# Reading a minibinder's interface with a DUF1488 protein

The starting design is a largely helical, 94-residue minibinder that rests against the strands and loops of a DUF1488 domain-containing protein from Caballeronia.

Target sequence: MTSKLSIHATISADRASVSFVAFSREQAIQCNITRKALEQCFWAPAGASDERLLKALSDGYERISARVHRKFLAHPSSSVHLDVIDFSS

Starting design: SGFTLDDLIELAEILLASGPSPKDRQNLMILYNVLMSFKKQIDAAGGKEEVAPDDMRDMARVAMREARKLGRVNPRARRRIRRFLRRARRRQRQ

The predicted pose of the binder on its target:
């Protein structure tokens, strides 16, 4: 059986972000990542379709979830917001 | 191992019905929505897809953490949780 069901992601009504759930330290965390972050820091082209945004999230999930984990450890919360700044060094 | 997806859905419903604090209710709703999303996907696939074991483990850990929190402060909820665990253990022995 595949794990193709492991990412539950929804594009926001204004299409400016993607919401998904991650797990850390026995807590479900409601996360969102901006379209700008997916376009500027991952593999979504500018103006990407919903399908391309979701693919960028999926393809980058290891790096995205690692950042969620770090932000959660620093400030435990039921939600985490990710933007370009979170992937800029 | 241990809990099925249906077990975790049942536990989440028990916890939500037991009057958790607003913050705990918010946490439980996040978990519940993920569980129901997986259930919908599996039903749409005719039952041939399964949730990955790591995700099942993560969701089970979240559910049990919330159960322990609520059971600590609510004797009625604690009783319902214990009854659920007895039923789930009986199913696992079959």
């Amino acid at each position: 059986m595949t794990s193709k069901l492991s990412i539950h992601a929804t594009i926001s009504a204004d299409r400016a972000s993607v919401s998904f759930v991650a797990f850390s330290r026995e807590q479900a965390i409601q996360c969102n990542i901006t379209r700008k972050a997916l376009e500027q820091c991952f593999w979504a082209p500018a103006g990407a379709s919903d399908e391309r945004l979701l693919k960028a999230l999926s393809d980058g999930y290891e790096r995205i979830s690692a950042r969620v984990h770090r932000k959660f450890l620093a400030h435990p919360s039921s939600s985490v917001h990710l933007d370009v700044i979170d992937f800029s060094s | 191992s241990g809990f099925t997806l249906d077990d975790l859905i049942e536990l989440a419903e028990i916890l939500l019905a037991s009057g958790p604090s607003p913050k705990d209710r918010q946490n439980l709703m996040i978990l519940y929505n993920v569980l129901m999303s997986f259930k919908k996907q599996i039903d749409a696939a005719g039952g041939k897809e399964e949730v990955a074991p790591d995700d099942m483990r993560d969701m089970a850990r979240v559910a049990m953490r919330e159960a322990r929190k609520l059971g600590r402060v609510n004797p009625r909820a604690r009783r319902r949780i214990r009854r659920f665990l007895r039923r789930a253990r009986r199913r696992q022995r079959q």

The binder's second helix lies across target L5, S6, H8, V21 and A28, its third helix meets target F23, E26 and Q27, and a short strand also reaches target L5.

All structures here are predicted, and the binding outcomes are computed from them rather than measured. Each round makes substitutions in the parent, meaning the best binder so far.

## Round 1

I42F, E50L and D55Q alter marginal contacts: I42 grazes target L5, E50 target T2 and L5, and D55 target S6. Is this variant a downgrade from the parent?

Prediction: Yes, a large downgrade. No reliable binding arrangement emerges, and the loss cannot be assigned to any one substitution.

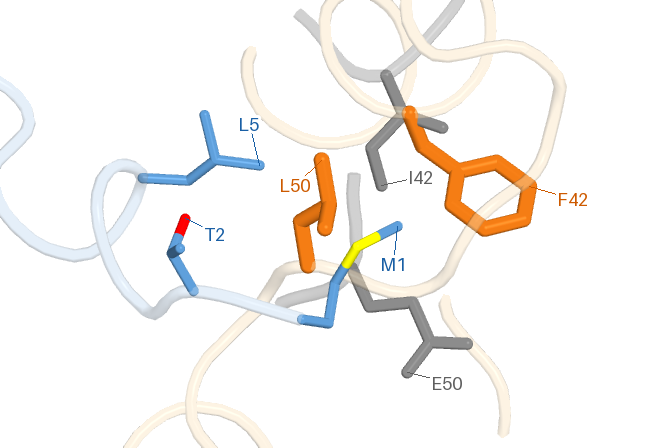
E50L and I42F overlaid on the parent's pose near target M1, T2 and L5, with old side chains gray, new ones orange and target residues blue. Each close-up shows one of several predicted models, with close polar atoms joined by dashes; a bond that most other predictions lack is treated as absent in the text.

## Round 2

Binder F38, in helix 2, rests on target L5 and S6. If we make F38L, do we lose predicted affinity?

Prediction: Yes, modelled affinity falls. L38 touches target I7 instead, a contact binder Q41 also gains. The broad aromatic ring probably covers this stretch better than leucine can.

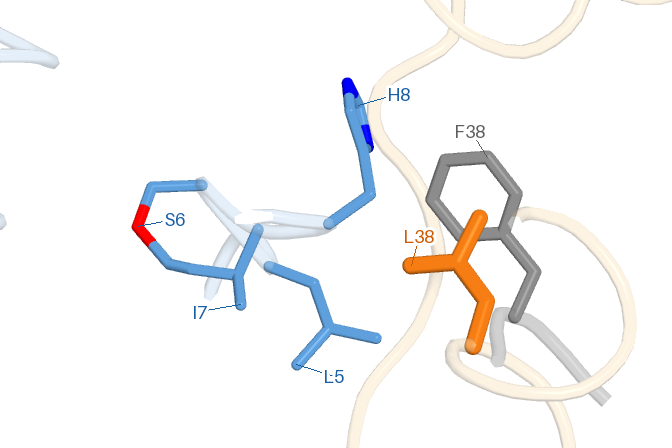
F38L beside target L5, S6, I7 and H8.

## Round 3

Further along helix 2, Q41 lies against target L5. Is complex formation favoured or disfavoured by Q41L?

Prediction: Strongly disfavoured. The binder has no convincing placement. Although its neighbour on the target is hydrophobic, this position may need a polar group.

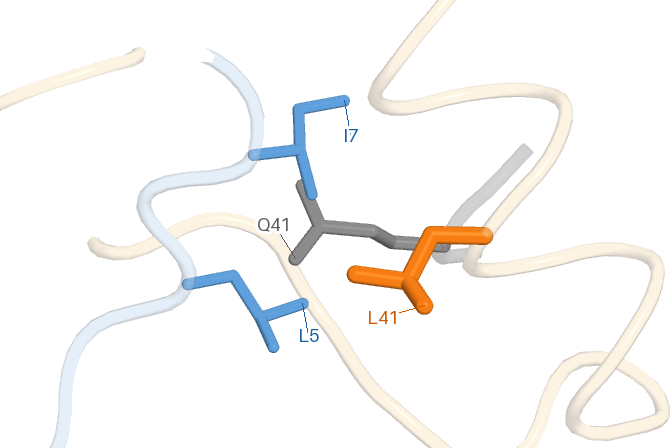
Q41L near target L5 and I7.

## Round 4

V34, in binder helix 2, sits on target V21. Would you expect V34A to destabilise the complex?

Prediction: No, stability likely stays about the same, and the parent is kept. A34 still reaches target V21. Binder A52 gains a backbone hydrogen bond to target L5, perhaps offsetting the contact binder V62 loses with target F23.

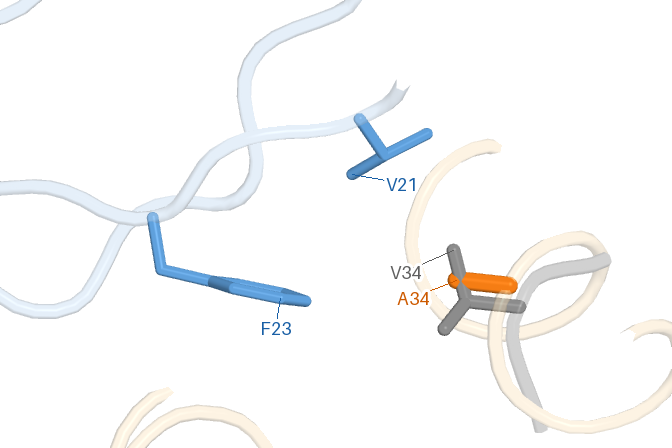
V34A facing target V21 and F23.

## Round 5

V62, in binder helix 3, nestles against target F23, E26 and Q27. If we introduce V62N, does predicted binding go down?

Prediction: Yes, it drops sharply, leaving no dependable pose. A polar amide is probably a poor replacement for valine beside the target's aromatic ring.

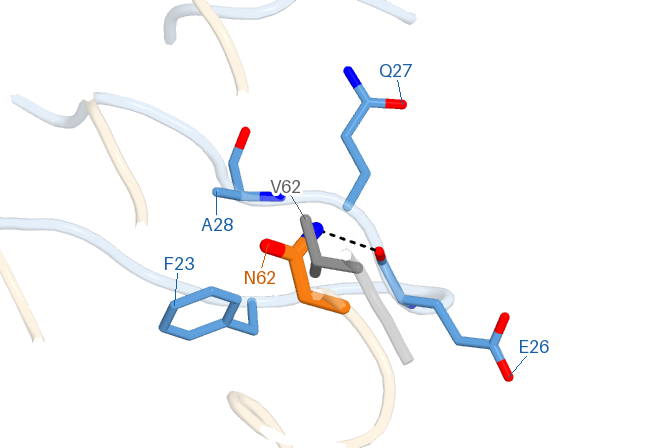
V62N among target F23, E26, Q27 and A28.

## Round 6

Binder D58 contacts target F23, while binder E50 only brushes target T2 and L5, and binder R61 skims target E26. How do E50L, D58Y and R61K change binding?

Prediction: They severely erode modelled binding, with no trustworthy structure to explain why. E50L also appears in round 1, which makes it a suspect, though neither round isolates it.

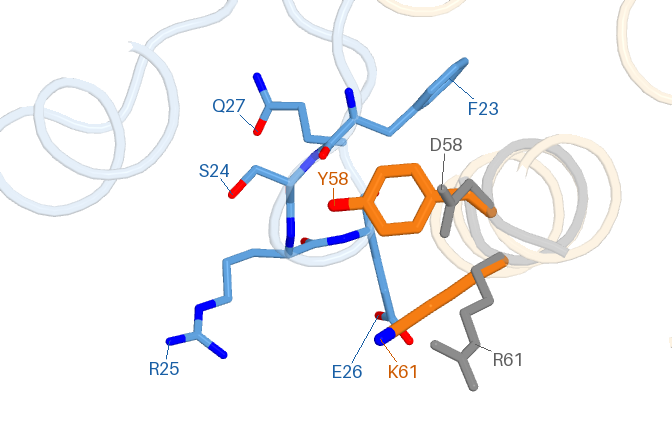
D58Y and R61K overlaid on the parent's pose near target F23 through Q27.

## Round 7

Binder I30 touches target V21 and A28, binder S37 hydrogen-bonds to target H8, and binder D58 meets target F23. Should the I30L, S37N, D58M variant be considered a downgrade?

Prediction: No, essentially a lateral move, so the parent stays. The replacements preserve those contacts, which may explain the tie. Additions, including L30 against target Q30 and binder L31 and V34 against target F23, bring no clear benefit.

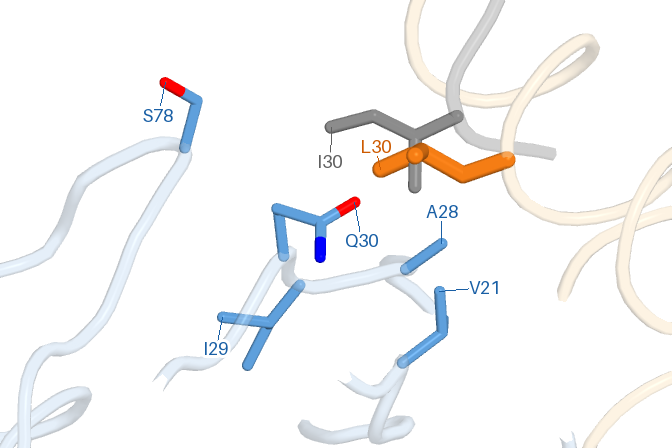
I30L near target V21, A28, Q30 and S78.

## Round 8

R65, in binder helix 3, leans on target E26. Does R65K cost us predicted affinity?

Prediction: No, computed affinity rises, and this variant becomes the parent. K65 keeps both the positive charge and the contact with target E26. Lysine may fit this loop more comfortably, but the contacts do not explain the gain.

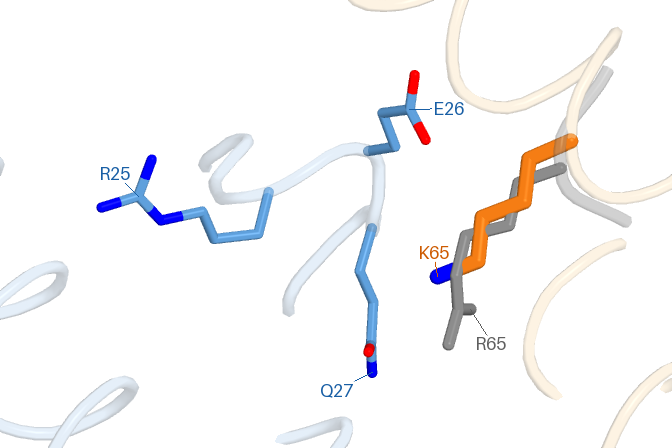
R65K beside target R25, E26 and Q27.

## Round 9

Binder loop residue S21 has no lasting target contact, binder F38 now touches target L5 and H8, and binder K65 meets target E26. Do S21D, F38L and K65R favour or disfavour complex formation?

Prediction: They strongly disfavour it. L38 loses target H8, and binder V62 loses target F23, although R65 forms a salt bridge with target E26. D21 remains unengaged. Repeating F38L while undoing R65K probably compounds two setbacks.

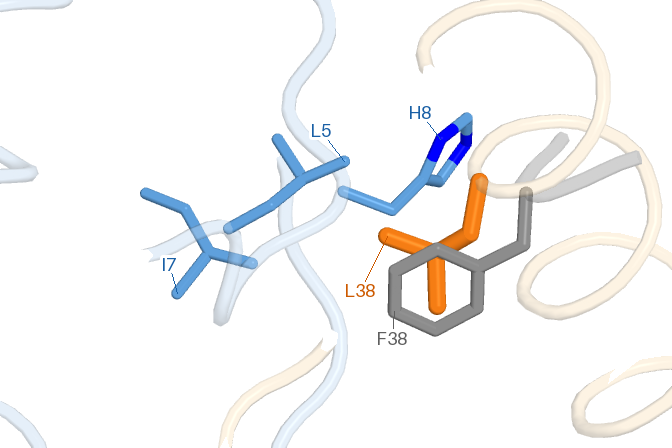
F38L near target L5, I7 and H8.

## Round 10

Binder Q26 and D55 lightly touch target S78 and L5, respectively, and binder V62 rests on target F23, E26 and Q27. Would you expect Q26V, D55H and V62N to destabilise the complex?

Prediction: Yes, it is likely much less stable, and no credible pose emerges. V62N does this alone in round 5, so it may be sufficient here.

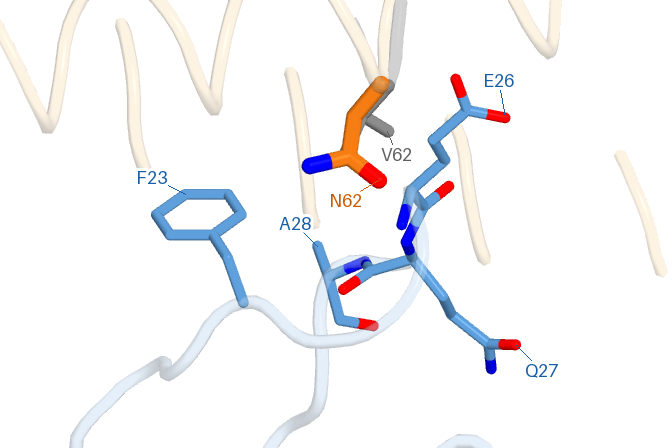
V62N overlaid on the parent's pose near target F23, E26, Q27 and A28.

## Round 11

Binder F38 covers target L5 and H8, binder loop residue K48 has no steady partner, and binder strand residue E49 touches target L5. With F38L, K48E and E49L, does predicted binding go down?

Prediction: Yes, it drops steeply. L38 retains only target L5, and L49 shifts to target S3. Binder E48 and E50 gain backbone hydrogen bonds to target S3, but these apparently cannot make up for the altered packing.

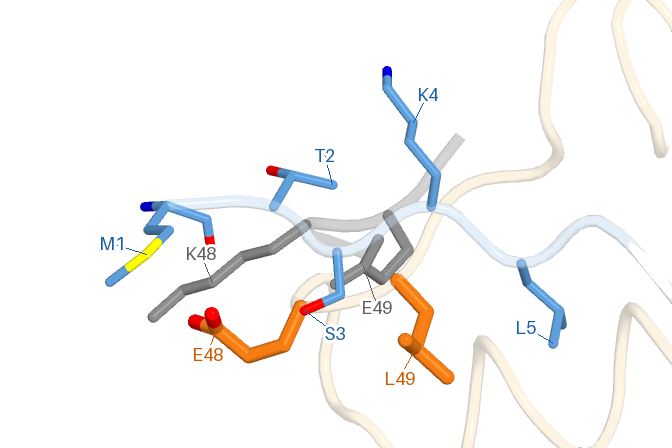
E49L and K48E alongside target M1 through L5.

## Round 12

Binder V34 contacts target V21. How does enlarging it through V34L change binding?

Prediction: It leaves modelled binding about as it is, and is not adopted. L34 spans target H8, V21 and F23. Binder Q26 gains a hydrogen bond to target S78, and binder K65 one to the backbone of target R25. More contacts need not mean a better design.

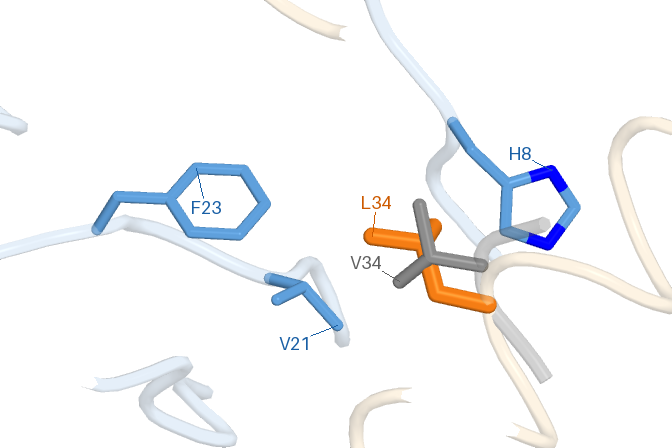
V34L among target H8, V21 and F23.

## Round 13

A17, in binder helix 1, has no steady target contact. Binder V34 sits on target V21, and binder D55 grazes target L5. Is combining A17S, V34L and D55Q a downgrade?

Prediction: No, an upgrade, and all three carry forward. L34 touches target V21 and F23, Q55 meets target S6 and F23, and S17 stays unengaged. Binder K48 gains a backbone hydrogen bond to target S3. Since V34L alone changes little, uncharged Q55 plausibly helps beside the aromatic ring, though its effect is not isolated.

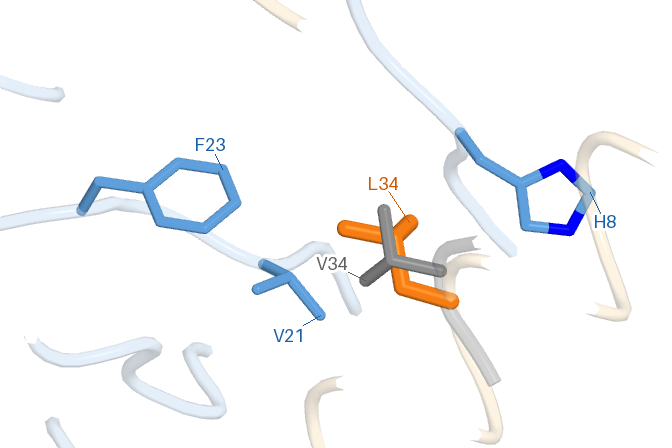
V34L facing target H8, V21 and F23.

## Round 14

Binder L34 covers target V21 and F23, binder K48 bonds to the backbone of target S3, and binder Q55 touches target S6 and F23. If we make L34V, K48N and Q55W, do we lose predicted affinity?

Prediction: Yes, expected affinity falls greatly. W55 reaches target S6, I7, F23 and Y61, but V34 loses target F23, and binder positions 48 and 50 lose their backbone bonds to target S3. The bulky tryptophan may disturb the strand pairing, though the other substitutions could contribute.

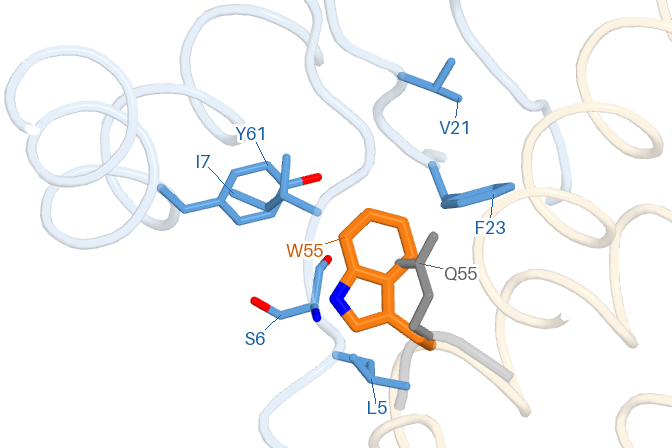
Q55W among target L5, S6, I7, V21, F23 and Y61.

## Round 15

Binder Q41 rests on target L5 and binder D58 on target F23, while R93, in binder helix 4, has no regular partner. Is complex formation favoured or disfavoured by Q41D, D58I and R93Q?

Prediction: Favoured, making this the parent. D41 hydrogen-bonds to target H8, I58 lies against target F23, and Q93 remains free. Binder R61 gains a salt bridge to target E26. A polar partner for histidine and a hydrophobic one for phenylalanine may both help, but their shares cannot be separated.

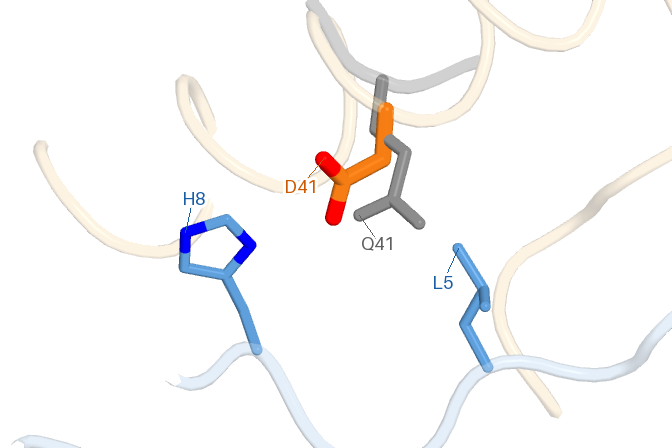
Q41D near target L5 and H8.

## Round 16

Binder I30 touches target V21, A28, Q30 and S78, while binder D41 and K48 hydrogen-bond to target H8 and S3, respectively. Would you expect I30L, D41R and K48A to destabilise the complex?

Prediction: Yes, it is likely destabilised. L30 keeps only target A28 and Q30, R41 trades the histidine bond for contact with target L5, and A48 preserves the backbone bond. Because I30L is tolerated within round 7's combination, the charge reversal at binder position 41 is a plausible cause.

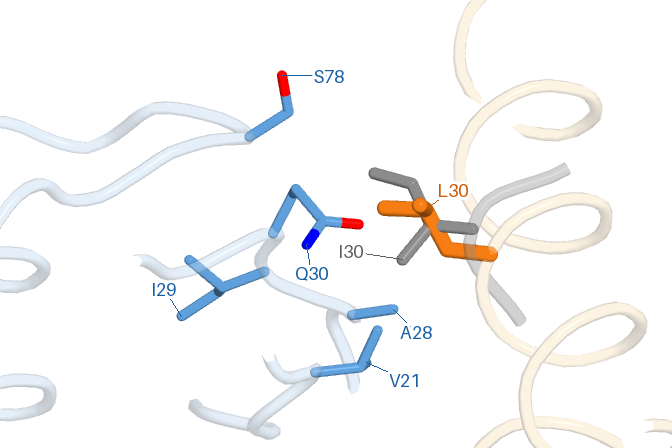
I30L beside target V21, A28, Q30 and S78.

## Round 17

Binder L34 lies on target V21 and F23. If we introduce L34Y, does predicted binding go down?

Prediction: No, it holds roughly steady, and the parent is retained. Y34 keeps both contacts and adds packing on target H8 and a hydrogen bond to its backbone. This site seems to accept a wide range of sizes.

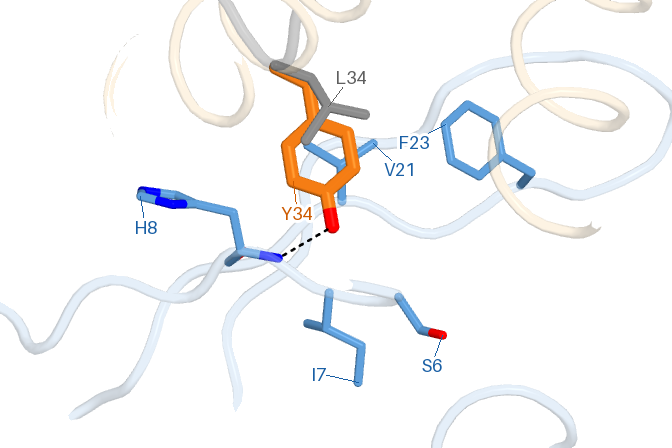
L34Y among target S6, I7, H8, V21 and F23.

## What the target wants

The best design comes from round 15 and is predicted to bind far better than the start. It carries A17S, V34L, Q41D, D55Q, D58I, R65K and R93Q.

Final design: SGFTLDDLIELAEILLSSGPSPKDRQNLMILYNLLMSFKKDIDAAGGKEEVAPDQMRIMARVAMKEARKLGRVNPRARRRIRRFLRRARRRQQQ

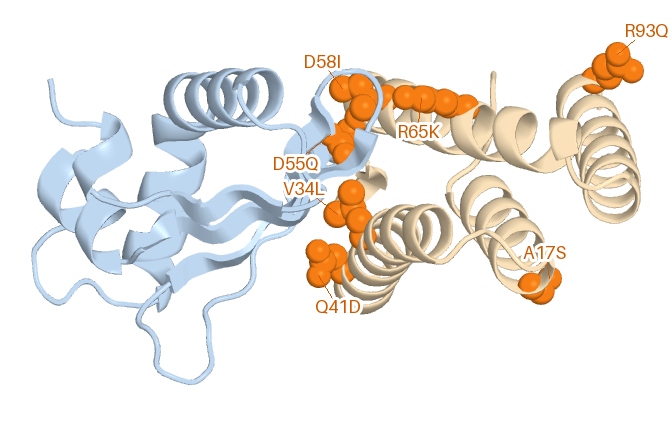
The final complex, with the target pale blue, the binder pale orange and side chains that differ from the start as orange spheres.

The predictions favour hydrophobic cover for target V21, F23 and A28, supplied by binder I30, L34, I58, M59 and V62, with aromatic F38 across target L5 through H8. Binder position 34 is permissive, accepting alanine, valine, leucine or tyrosine.

Around that centre, the favoured design pairs the backbone of binder K48, E50 and A52 with target S3 and L5. It places binder D41 by target H8, Q55 by target S6, and positively charged R61 and K65 by target E26. Of the retained substitutions, only R65K improves the prediction in a round of its own.

The predictions argue against leucine at binder positions 38 and 41, and against asparagine at 62. More tentatively, since the evidence comes from combinations, they discourage leucine at 50, arginine at 41 and tryptophan at 55.